Tuning a nanobody against a bacterial TfoX domain protein

The target, a bacterial TfoX domain protein: MFGGVGLYAQGLFFGLIDDDTLYLKGDESLRPDFEAAGSLQFAPFGMSPMAYWSAPAEALDEPDLMVEWARRSIAVAAARKTRKAR

The starting nanobody binder: QVQLQESGGGLVQAGGSLRLSCAASGTISSDKSLGWYRQAPGKQREWVAGISIDGLALYADFVKGRFTISRDNAKNTVFLQMNSLKPEDTAVYYCNRLVFRRSLDDLPWGKGTQVTVSS

The site combines target strands bearing Leu7, Tyr8, Phe14 and Leu22, a helical surface bearing Pro63, Asp64, Val67 and Arg71, and the acidic loop residues Asp20 and Asp61. The binder meets it mainly through CDR2, CDR3 and nearby framework. Numbering runs sequentially along each chain, with no antibody scheme.

All structures and binding outcomes here are computer predictions, not measurements. Each mutant carries one binder swap and is compared with the parent sequence, the best design so far. Only swaps expected to help are kept.

Q: What happens on changing aspartate 105 to glutamate in CDR3?

A: Predicted binding stays about level. Neither side chain makes a lasting contact with the target, so lengthening this acid probably matters little.

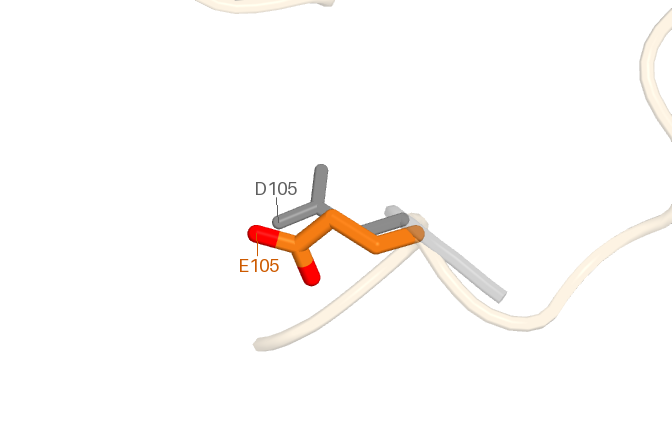
Aspartate 105 to glutamate, with the old side chain gray and the new one orange; target residues, blue in close-ups, are too distant to appear. The close-ups each come from a single predicted structure, whose polar contacts are dashed; only those that persist from model to model count as bonds in the text.

Q: What about leucine 34 to methionine in CDR1?

A: This swap is expected to help, and the mutant becomes the parent sequence. Neither residue steadily touches the target, but binder Arg97 gains a salt bridge to target Asp61, and binder Val99 settles against that same aspartate. The more flexible methionine may act indirectly, by adjusting how CDR3 sits.

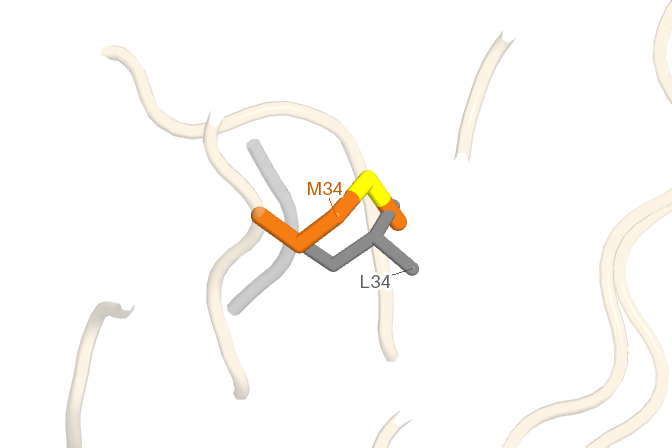
Leucine 34 to methionine, with no target residue near enough to draw.

Q: How does lysine 32 to glutamine in CDR1 fare?

A: It is expected to hurt. Neither residue holds a steady target contact, so contacts do not explain the loss. Lysine's positive charge may offer longer-range attraction to the site's acids.

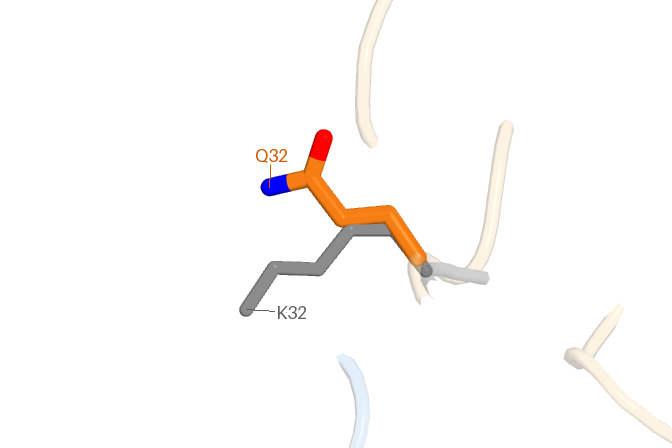
Lysine 32 to glutamine, with no target residue in drawing range.

Q: What does tyrosine 59 to lysine in CDR2 do?

A: The swap is expected to help and joins the parent sequence. Both residues form a backbone-to-backbone hydrogen bond with target Tyr8. Nearby, binder Lys64 regains a contact with that tyrosine seen in the starting design, which may account for the benefit.

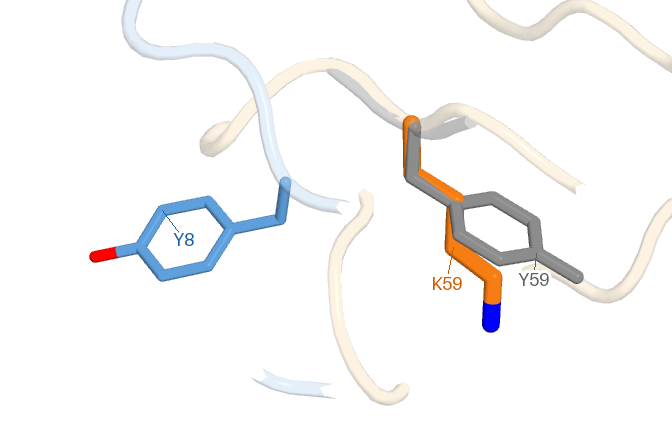
Tyrosine 59 to lysine, beside target Tyr8.

Q: What follows from arginine 102 to isoleucine in CDR3?

A: The change is expected to hurt. In this parent, arginine only grazes target Asp19 and Asp20, while isoleucine rests against Asp20. A hydrocarbon side chain is probably a poorer neighbour for these acids than a positive one.

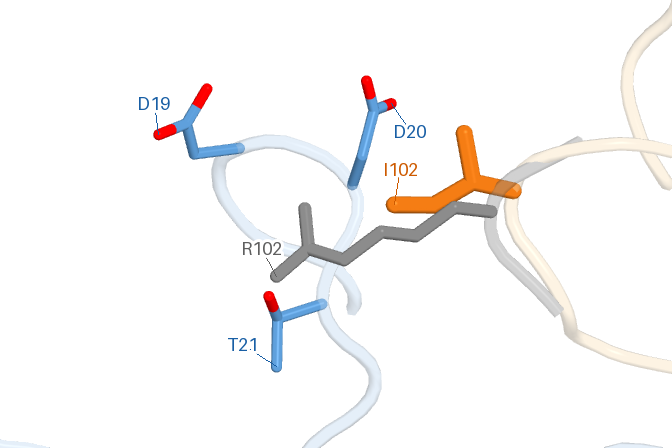
Arginine 102 to isoleucine, near target Asp19, Asp20 and Thr21.

Q: And phenylalanine 100 to arginine in CDR3?

A: This is expected to hurt badly. Phenylalanine nestles against target Leu7, Leu22 and Met66, with a backbone hydrogen bond to target Leu60. The mutant cannot be placed reliably on the target, plausibly because a charged group is costly to bury in so hydrophobic a patch.

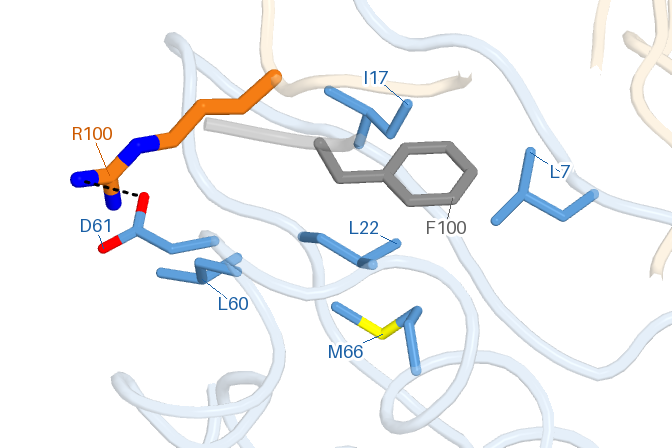
Phenylalanine 100 to arginine, among target Leu7, Ile17, Leu22, Leu60 and Met66.

Q: What comes of leucine 56 to phenylalanine in CDR2?

A: It is expected to hurt a great deal. Leucine lies against target Gln10, Arg71 and Ile74. Phenylalanine keeps these neighbours and adds target Ala9, but binder Arg101 loses its packing against target Asp61. The bulkier ring may shift the binder, so touching more residues need not mean fitting better.

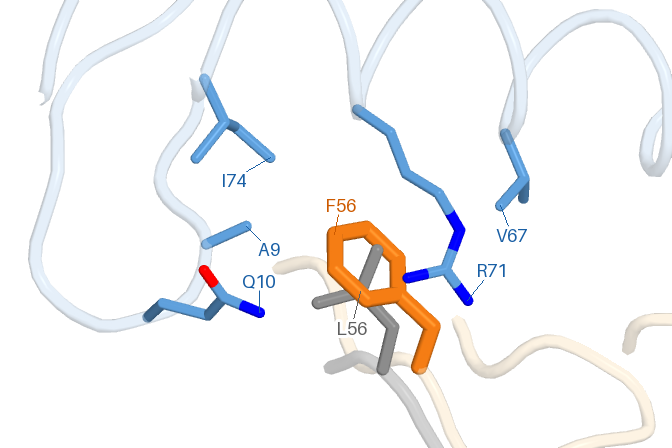
Leucine 56 to phenylalanine, with target Ala9, Gln10, Arg71 and Ile74.

Q: How about arginine 102 to leucine?

A: This swap is expected to hurt severely. Leucine presses against target Asp20, where arginine only brushes the acidic loop. Losing the positive charge is again a likely cost, though the contacts do not show why leucine fares worse than isoleucine.

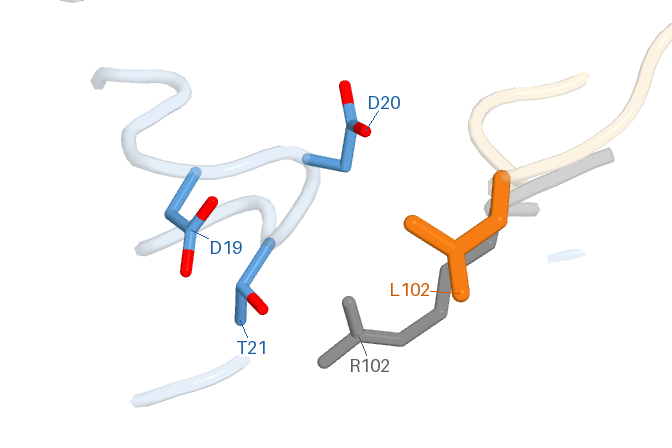
Arginine 102 to leucine, near target Asp19, Asp20 and Thr21.

Q: What is the effect of serine 33 to proline in CDR1?

A: Proline is expected to help, and it is carried forward. Serine merely skims target Pro63, Asp64 and Val67, whereas proline sits against all three. Binder Lys32 also gains a salt bridge to target Asp64. The ring adds nonpolar surface and restricts the backbone, which may hold CDR1 in a shape that suits the helix.

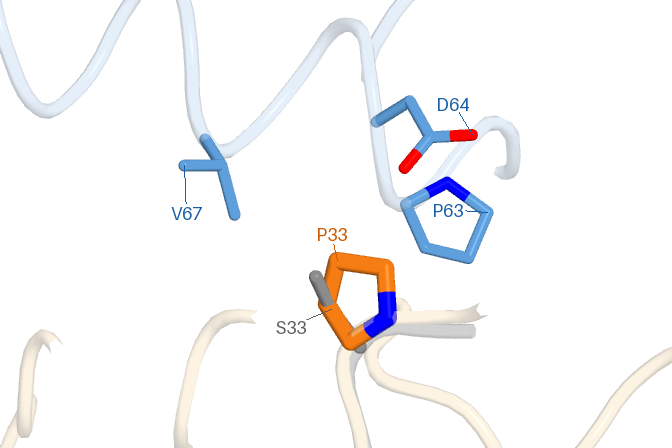
Serine 33 to proline, with target Pro63, Asp64 and Val67.

Q: What happens with aspartate 54 to lysine in CDR2?

A: The reversal of charge is expected to hurt greatly. Aspartate forms a salt bridge with target Arg71, and the mutant has no dependable bound arrangement. Lysine presumably turns that attraction into repulsion.

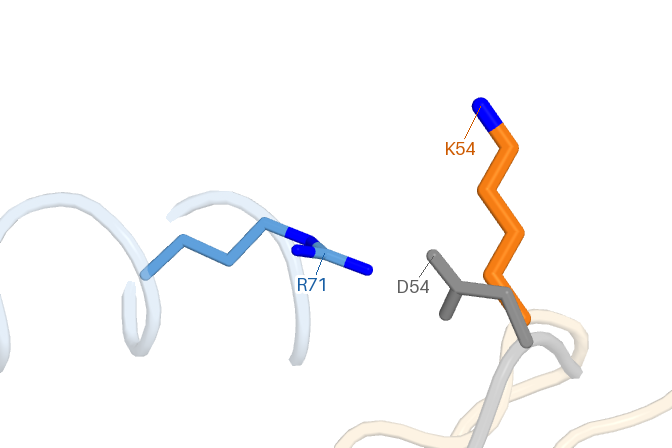
Aspartate 54 to lysine, beside target Arg71.

Q: How does arginine 102 to tryptophan fare?

A: It is expected to hurt. In the current parent, arginine lies against target Asp20, forms a salt bridge with it and hydrogen-bonds to target Thr21. Tryptophan keeps only the packing, suggesting that a large surface cannot replace those polar interactions.

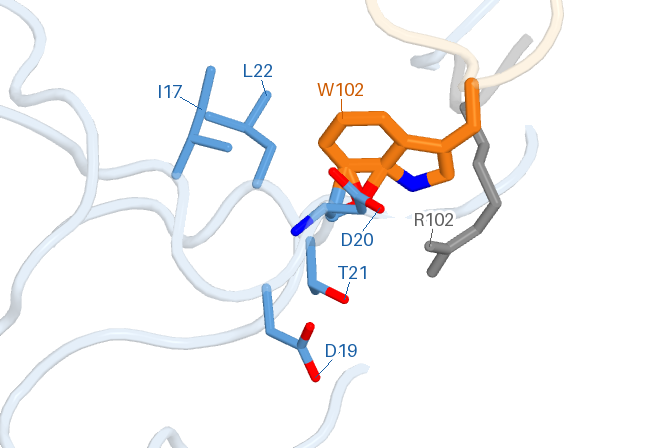
Arginine 102 to tryptophan, with target Ile17, Asp19, Asp20, Thr21 and Leu22.

Q: What about serine 52 to leucine in CDR2?

A: Leucine is expected to hurt sharply. Both residues touch target Val67. In the mutant, binder Trp47 reaches target Ile17, and binder Ile53 reaches target Pro63 and Asp64. However, binder Lys32 loses its salt bridge, and binder Pro33 loses its hold on target Asp64 and Val67. The extra bulk may lever CDR1 away from the helix.

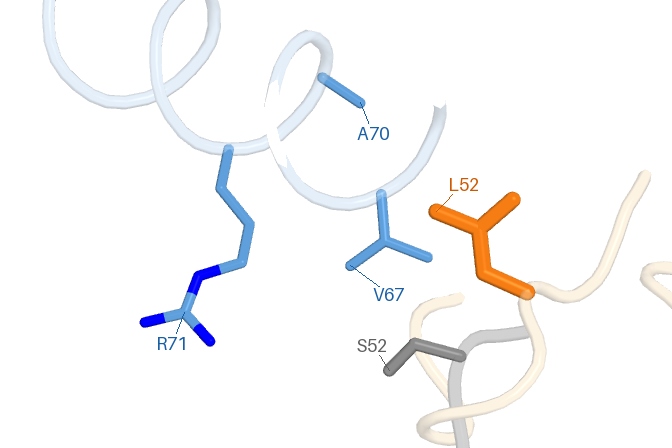
Serine 52 to leucine, near target Val67, Ala70 and Arg71.

Q: What does leucine 98 to aspartate in CDR3 do?

A: It is expected to hurt heavily. Leucine makes only glancing contact with target Pro63 and Val67, yet the mutant has no trustworthy placement. Such light contacts explain little; leucine may support the loop's shape, or an acid may be unwelcome beside this nonpolar surface.

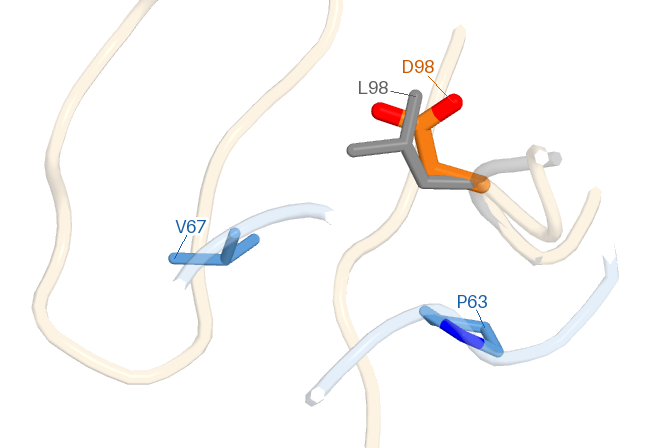
Leucine 98 to aspartate, overlaid on the parent's pose near target Pro63 and Val67.

Q: And lysine 59 to leucine in CDR2?

A: The swap is expected to make little difference, so lysine stays. The backbone hydrogen bond to target Tyr8 persists. Since leucine serves about as well, the earlier gain over tyrosine probably does not depend on lysine's charge.

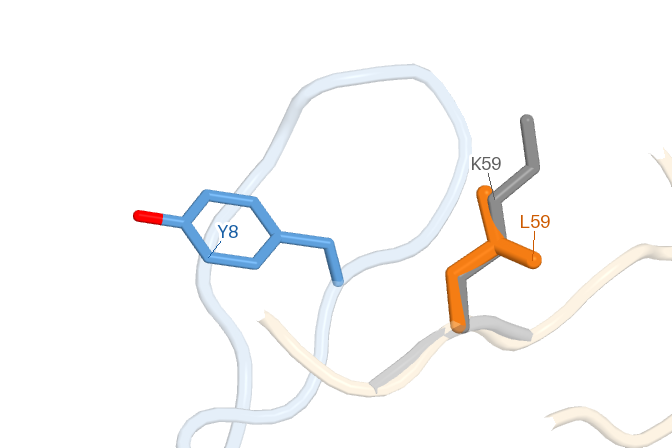
Lysine 59 to leucine, beside target Tyr8.

Q: What follows from leucine 56 to glycine?

A: Removing the side chain is expected to hurt badly. Leucine's fit against target Gln10, Arg71 and Ile74 gives way to an uncertain binding position. Glycine likely leaves a gap and may loosen CDR2.

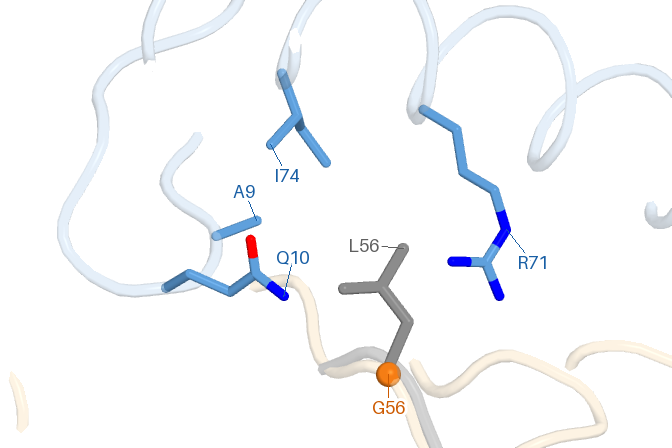
Leucine 56 to glycine, overlaid on the parent's pose with target Ala9, Gln10, Arg71 and Ile74.

Q: What comes of serine 52 to glutamine?

A: This is expected to hurt a great deal. Contact with target Val67 remains, but binder Arg102 loses its hydrogen bond to target Thr21. With polar glutamine and nonpolar leucine both faring poorly, size is the likelier problem.

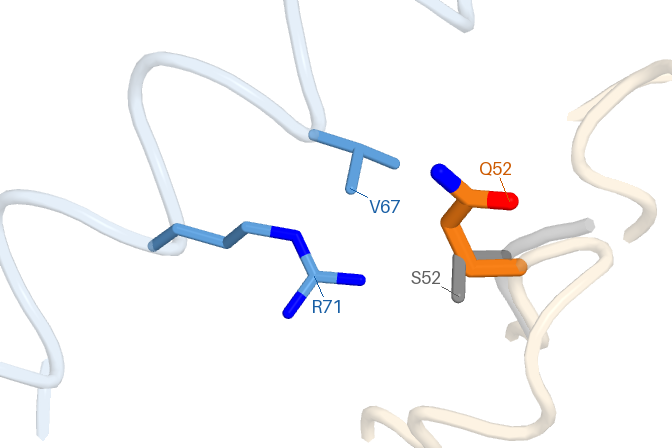
Serine 52 to glutamine, near target Val67 and Arg71.

Q: How about leucine 56 to asparagine?

A: Asparagine is expected to hurt severely. Leucine rests on target Gln10, Arg71 and Ile74, whereas no convincing complex emerges for the mutant. Asparagine is similar in size but polar. Taken with phenylalanine and glycine, it suggests that both shape and hydrophobicity matter here.

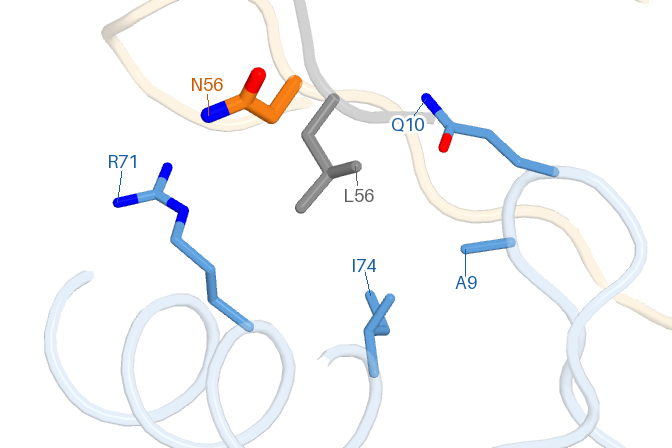
Leucine 56 to asparagine, with target Ala9, Gln10, Arg71 and Ile74.

Q: Which design comes out best?

A: It combines leucine 34 to methionine, tyrosine 59 to lysine and serine 33 to proline, and is predicted to bind far better than the start, with a confidently modelled interface.

Its sequence: QVQLQESGGGLVQAGGSLRLSCAASGTISSDKPMGWYRQAPGKQREWVAGISIDGLALKADFVKGRFTISRDNAKNTVFLQMNSLKPEDTAVYYCNRLVFRRSLDDLPWGKGTQVTVSS

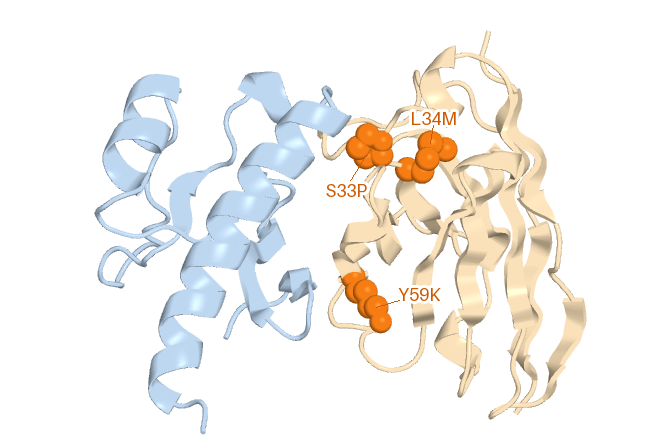
The whole final complex, with the target pale blue, the binder pale orange and the changed side chains as orange spheres.

Q: What does this target want from a binder?

A: The predictions favor hydrophobic side chains that fit closely: binder Phe100 on target Leu7, Ile17, Leu22 and Met66, binder Leu56 beside target Ile74, and binder Pro33 against the helix. Around these they favor complementary charges, pairing binder Asp54 with target Arg71, binder Lys32 with target Asp64, and binder Arg102 with target Asp20.

Binder Arg97 and Arg101 also form salt bridges to target Asp61, and the binder's own Asp61 hydrogen-bonds to target Gly6, though no swap tests these. Binder position 59 binds through its backbone and accepts lysine or leucine, while methionine is favored over leucine at 34, apparently indirectly.

On the binder, the predictions argue against enlarging Ser52, making Leu56 aromatic, tiny or polar, placing arginine at 100 or aspartate at 98, and removing or reversing the charges that face opposite ones on the target.